# Interface changes in a minibinder against an acyl-CoA thioesterase

The binder covered a patch of an Actinomycetota acyl-CoA thioesterase formed mostly by loops, where a phenylalanine, a proline and two leucines lay among several arginines. The 80-residue minibinder faced this surface with its first two helices.

Target sequence: MFVHRERVRFRDLDPMGHVNNAVFLTYIESARVEFLRHLGAAPTLDDMGIIVARAEIDFRAPVRLGDEVEVSVSASRFGDKSFDLEHELRVDGKVVAEAKTVLVSYDYSKREPVPIPDEWREKLAA

Starting binder: SDKAIELGKQIKIEMHQNPEEIPNSADIIVQIAGIFLADAESDEDRKERIEIVKDIAEIFKAHGLDEFYNQALKLIKENQ

Here is the predicted structure of the unmutated complex.
Amino acid sequence: MFVHRERVRFRDLDPMGHVNNAVFLTYIESARVEFLRHLGAAPTLDDMGIIVARAEIDFRAPVRLGDEVEVSVSASRFGDKSFDLEHELRVDGKVVAEAKTVLVSYDYSKREPVPIPDEWREKLAA
Amino acid sequence: SDKAIELGKQIKIEMHQNPEEIPNSADIIVQIAGIFLADAESDEDRKERIEIVKDIAEIFKAHGLDEFYNQALKLIKENQ
Repeated sequence: MFVHRERVRFRDLDPMGHVNNAVFLTYIESARVEFLRHLGAAPTLDDMGIIVARAEIDFRAPVRLGDEVEVSVSASRFGDKSFDLEHELRVDGKVVAEAKTVLVSYDYSKREPVPIPDEWREKLAA
Repeated sequence: SDKAIELGKQIKIEMHQNPEEIPNSADIIVQIAGIFLADAESDEDRKERIEIVKDIAEIFKAHGLDEFYNQALKLIKENQ
């Protein structure tokens, strides 16, 4: 299981001193990028051939300044052109949010979905 | 209360540890300080929170952020 860590920054906060709910998607995106890079499934430079088609998030507890957020990443479903990633966000071992993202393999030059490359499928399934 | 005081102390820690973030975050820090002061539950709690916001104001002044220093002082006056 891959885990990415985020430091909460001032700009992440709402005026009540909690991480703005929308920022959780930013933490999830950072975790996803690092996960795919770790697996060697994301070409290094110009071709993040993925579009986020859907994100579902359950918010379980607030996150505050000074917290370190651990974001887990695991693949849970593979279609022909899409795959799901699942996430737990934790502070000090306690679940603060749970999420699922649906990602579509995409060719930006042709502006169309494409089948998941076999190399990506093998690495995500491991 | 104890969580609120911890937030105030953490703001000071983060300002000292990441001073380069202060100019772009001064507005949100002042907004948090305002709610922090207004949420005080007793005279003793309010006094403690005022001291934390005074420290925050001095950090703003040390970084040349006089407008935000003055905003922090105004918040303190409004909550005494």

All structures and binding effects described here came from computation rather than measurement. Each candidate was made from, and compared with, the working design, meaning the best binder up to that point.

## I35->N

Binder I35, in helix 2, rested against target P15 and M16. Asparagine was predicted to be highly advantageous and entered the working design. It kept the M16 contact and formed a hydrogen bond to the P15 backbone, probably satisfying a polar group that isoleucine could only cover.

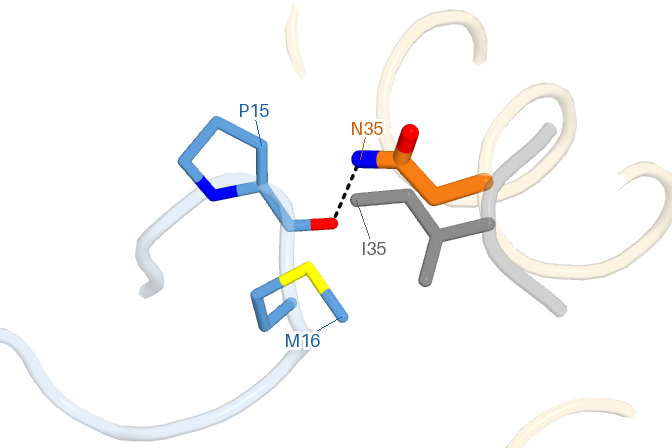
I35->N beside target P15 and M16, with the old side chain gray, the new one orange and target residues blue. These views use one predicted model apiece and draw its polar contacts as dashes; the text follows the consensus of the predictions, so the two can differ.

## K3->E

In helix 1, K3 placed a positive charge near target R64. Reversing the charge was tolerated but brought no gain, so lysine stayed. Glutamate only grazed R64, suggesting that this peripheral pairing mattered little.

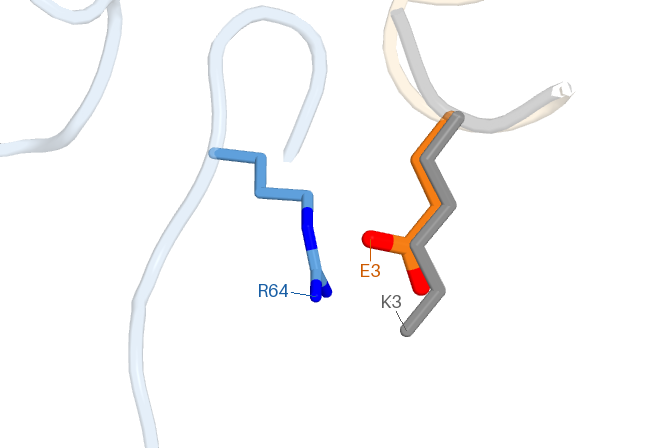
K3->E near target R64.

## Q10->H

Binder Q10, in helix 1, lay against target L65 and G66. The histidine candidate scored below the working design and was dropped. It touched the same two residues, so the contacts did not explain the loss.

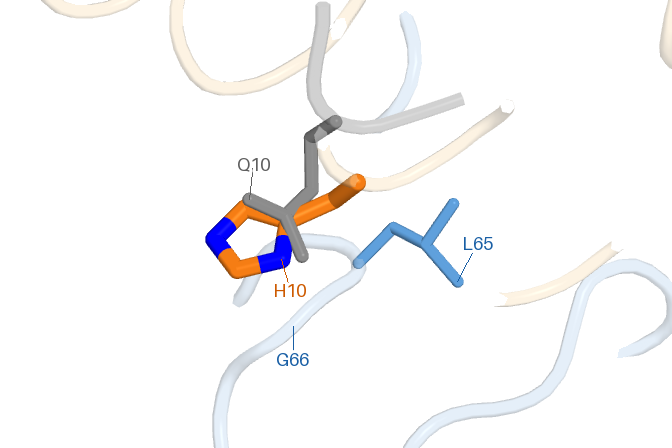
Q10->H with target L65 and G66.

## S25->I/I32->Y

Both changes fell in helix 2, where S25 touched target F10 and I32 met target L13, P15 and G17. The pair was predicted to be severely damaging. No reliable bound arrangement emerged; either larger side chain could have crowded the interface.

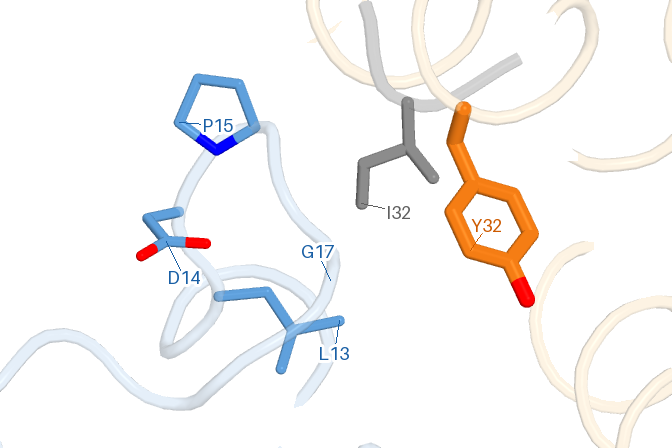
I32->Y beside target L13, D14, P15 and G17.

## E14->D/I28->V

E14, in helix 1, formed a salt bridge with target R7 and touched target F10 and L65, while I28, in helix 2, covered target F10 and P15. Shortening both put the candidate far below the working design. Its placement was uncertain, and lost reach at either position may have been responsible.

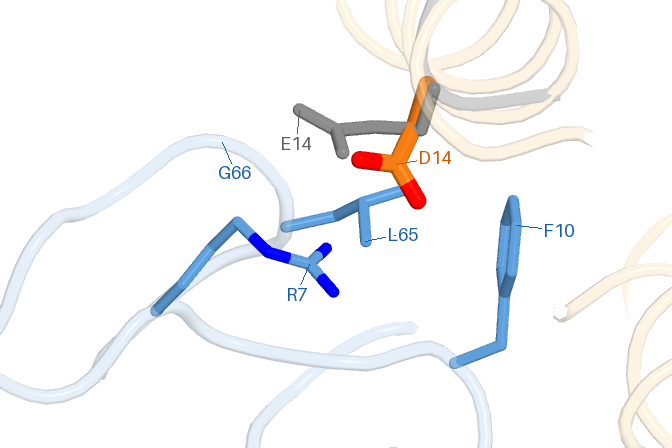
E14->D overlaid on the earlier pose, with target R7, F10, L65 and G66.

## I29->W

I29, in helix 2, leaned on target F10. Tryptophan was predicted to be very damaging. The binder had no well-defined position, plausibly because the bulky indole did not fit beside the phenyl ring.

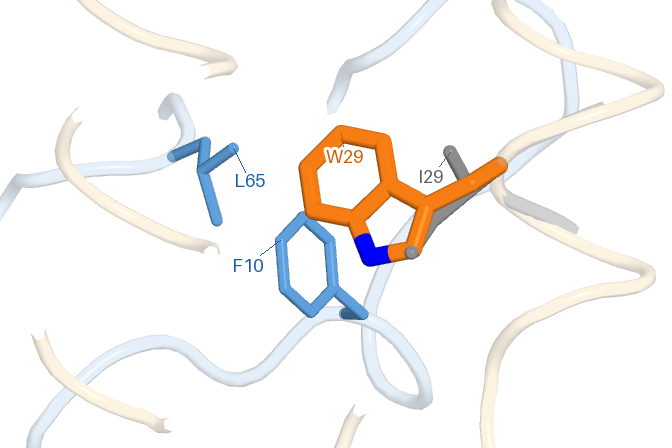
I29->W overlaid on the earlier pose, with target F10 and L65.

## I32->Q

This change put an amide where I32 met target L13, P15 and G17. The candidate scored far below the working design. No dependable complex was obtained, consistent with a need for nonpolar packing against this loop.

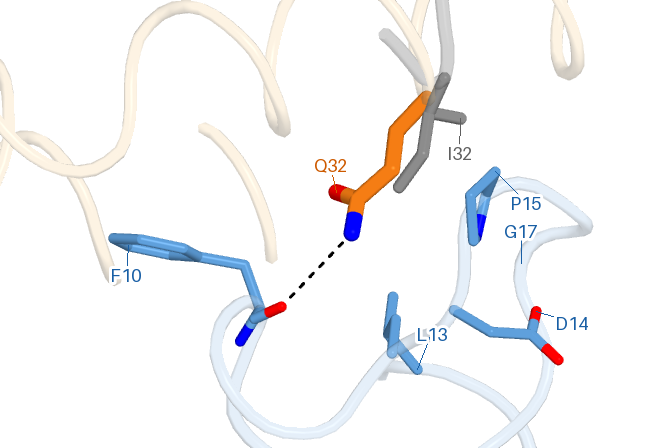
I32->Q among target F10, L13, D14, P15 and G17.

## M15->Q/D27->N

Binder M15, in helix 1, contacted target F10, whereas D27, in helix 2, had no consistent target partner. Together the changes were predicted to be strongly damaging. The binding mode was unresolved. Loss of hydrophobic cover on F10 was a plausible cause, although neither change was tested alone.

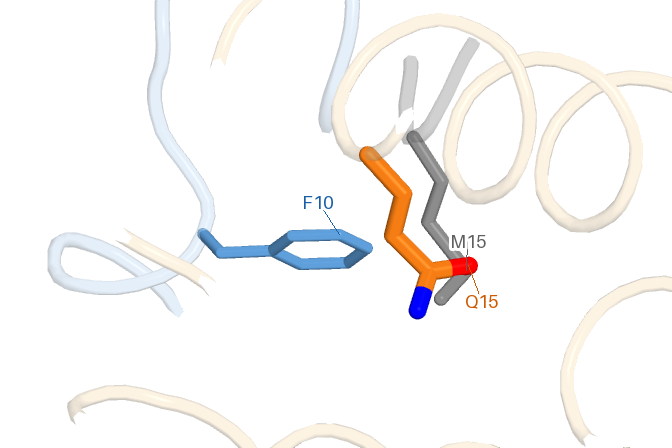
M15->Q next to target F10.

## E21->A/I32->A

Alanine replaced both E21, a helix 2 residue salt-bridged to target R7, and I32, which lay on target L13, P15 and G17. The result fell far below the working design and could not be placed reliably. Removing the charge, the nonpolar bulk or both could have accounted for this.

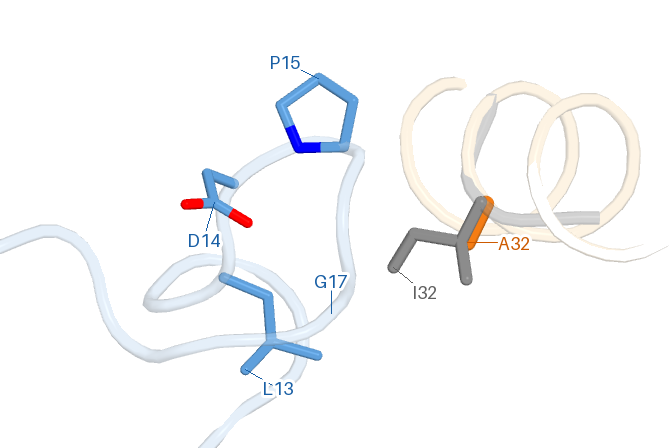
I32->A overlaid on the earlier pose, with target L13, D14, P15 and G17.

## I28->Y

Binder I28 spanned target F10 and P15. Tyrosine here was predicted to be highly damaging. Modelling gave no convincing complex, perhaps because the long, rigid side chain held the helix away from the target.

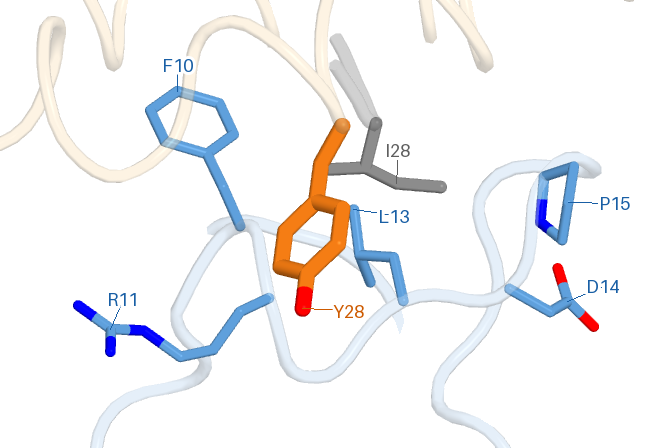
I28->Y with target F10, R11, L13, D14 and P15.

## K3->R/I29->K

K3 sat near the like charge of target R64, and I29 bordered target F10. With arginine and lysine in their places, the candidate scored far below the working design. Its orientation was uncertain. Burying a charge beside F10 seemed the likelier cause, since position 3 stayed positive, but the effects were not separated.

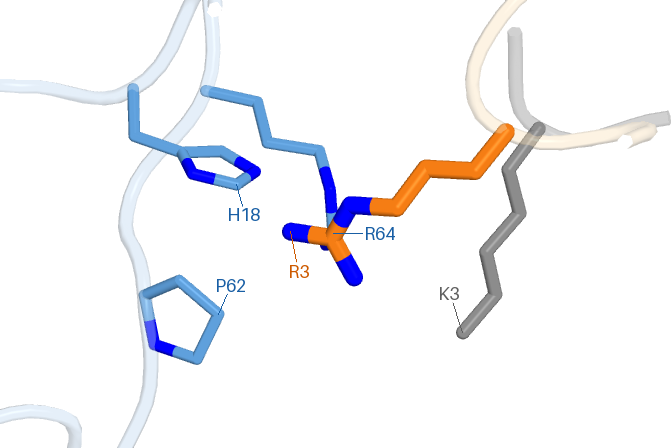
K3->R overlaid on the earlier pose, with target H18, P62 and R64.

## N18->E/E21->D

N18, in the loop between the two binder helices, brushed target R7, the salt-bridge partner of E21. The double change was predicted to be severely damaging, and no trustworthy pose resulted. Acids would ordinarily suit an arginine, so the earlier contacts offered no clear explanation.

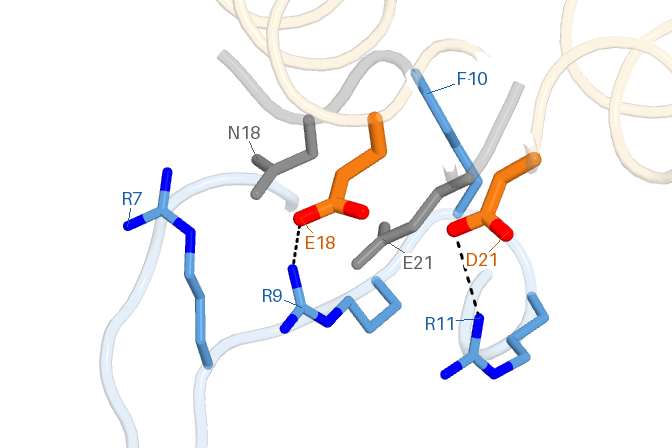
N18->E/E21->D near target R7, R9, F10 and R11.

## N18->Y/N24->D

N18 made only glancing contact with target R7, and N24, in helix 2, had a backbone hydrogen bond with target R11. This candidate scored above the working design and replaced it. Y18 lay against R7, while D24 had no steady partner. Elsewhere, E21 gained a salt bridge with target R9, and I28 reached target D14. An aromatic ring can pack favorably along arginine, but either change could have supplied the gain.

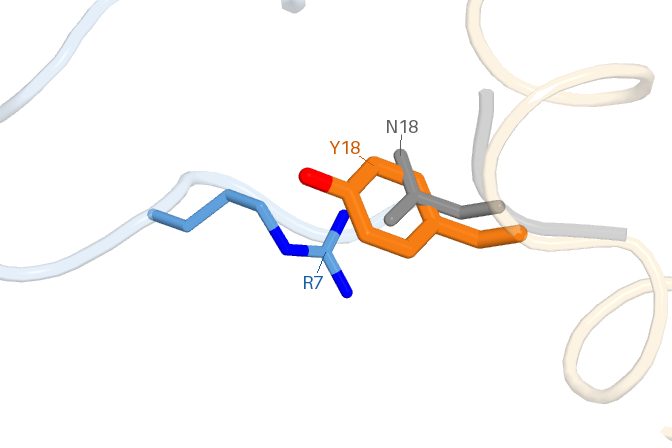
N18->Y beside target R7.

## Y18->H

The newly introduced Y18 rested on target R7. Histidine scored about level with it, and tyrosine was retained. The smaller ring still met R7, which may explain the tolerance, although E21 lost its salt bridge with target R9.

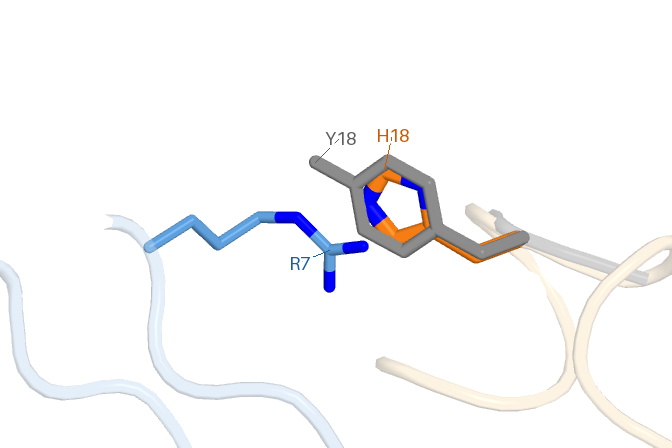
Y18->H beside target R7.

## I28->V

By this stage I28 contacted target F10, L13, D14 and P15. Valine, now introduced alone, was predicted to be damaging. It only skimmed F10 and L13, suggesting that the extra carbon of isoleucine was needed to fill the space.

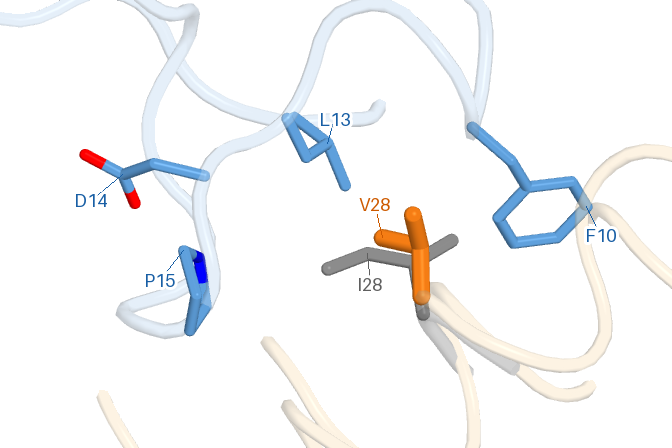
I28->V with target F10, L13, D14 and P15.

## S25->F

The small S25 sat directly against target F10. Phenylalanine left the candidate far below the working design. The new ring touched target F10 and R11, but binder I28 lost contact with F10, so the added bulk appeared to displace more useful packing.

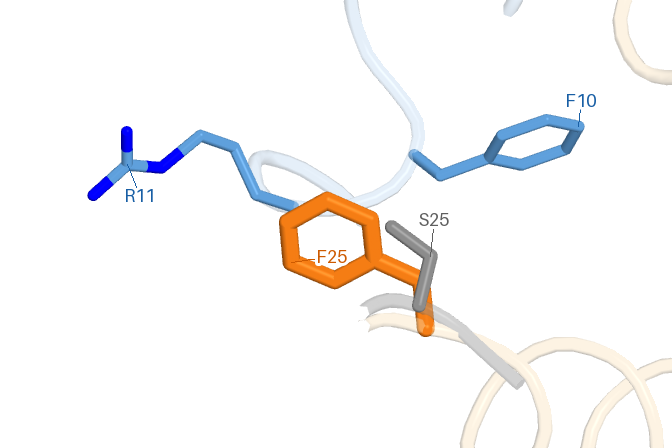
S25->F against target F10 and R11.

## E21->D/S25->G

E21 paired with target R7 and R9, and S25 adjoined target F10. Shrinking both was predicted to be advantageous, and the pair was carried forward. D21 kept the R7 salt bridge and touched F10, while G25 lightly met target F10 and R11. Binder I11 lost its F10 contact and E14 its bridge to R7. Smaller residues may have let helix 2 settle better around F10, although neither change could be credited alone.

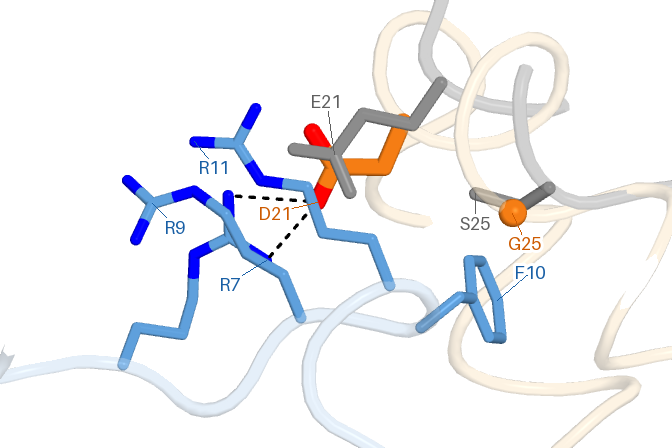
E21->D/S25->G with target R7, R9, F10 and R11.

## I22->S/I32->T

In helix 2, I22 scarcely reached target F10, while I32 still covered target L13, P15 and G17. The two polar replacements scored far below the working design, with no reliable placement. The loss resembled those of other candidates altered at position 32, but I22->S may also have contributed.

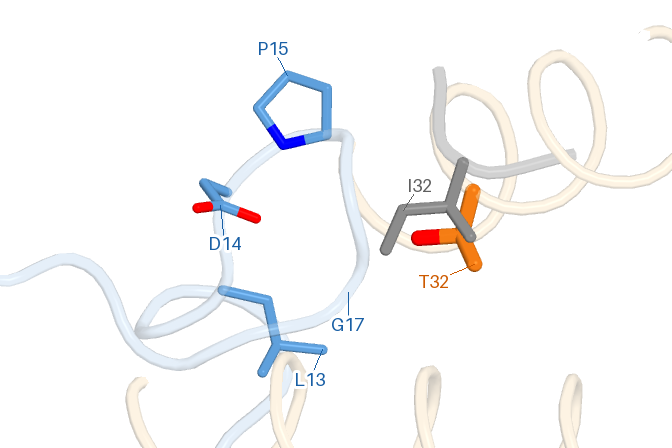
I32->T overlaid on the earlier pose, with target L13, D14, P15 and G17.

## L7->S

Binder L7, in helix 1, made marginal contact with target M16 and G17. Serine was predicted to be very damaging and left the complex undefined. Such light contacts did not explain the effect; leucine may instead have supported the binder's own fold.

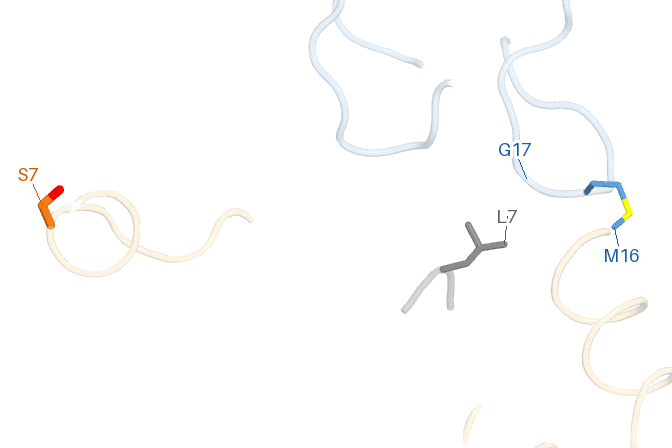
L7->S overlaid on the earlier pose, with target M16 and G17.

## The final design

The best design carried N18->Y/E21->D/N24->D/S25->G/I35->N. It scored far above the starting binder, and its interface was predicted with confidence. In this model, D24 formed a salt bridge with target R11.

Final binder: SDKAIELGKQIKIEMHQYPEDIPDGADIIVQIAGNFLADAESDEDRKERIEIVKDIAEIFKAHGLDEFYNQALKLIKENQ

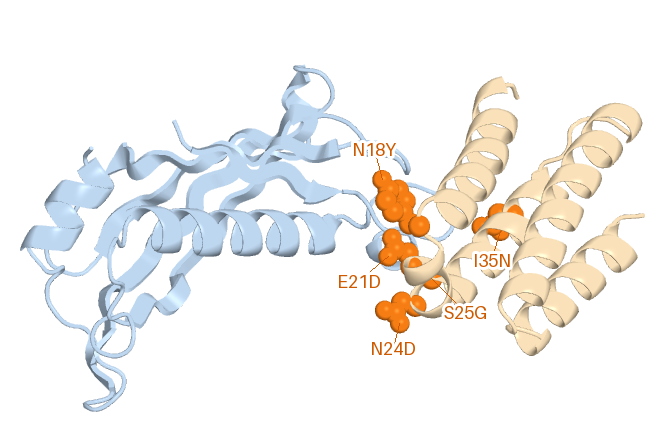
The final complex, with the target pale blue, the binder pale orange and side chains that differ from the start as orange spheres.

## What the predictions favored

The predictions favored close nonpolar packing around target F10 and the loop from L13 to G17. Binder I28, I29 and I32 carried this packing, accompanied by M15, while Q10, I11 and E14 covered target L65. Isoleucine outscored both valine and tyrosine at position 28, and glutamine outscored histidine at position 10.

Around that core, the clearest preference was for asparagine at position 35, hydrogen-bonded to the backbone of target P15. The best design also met target R7 and R11 with aspartates at positions 21 and 24, laid an aromatic ring from position 18 on R7, and had glycine at position 25. Those features arrived in pairs, so their individual value remained uncertain.

The predictions argued against large aromatic residues at binder positions 25, 28 and 29, a polar residue at position 32, and serine in place of L7.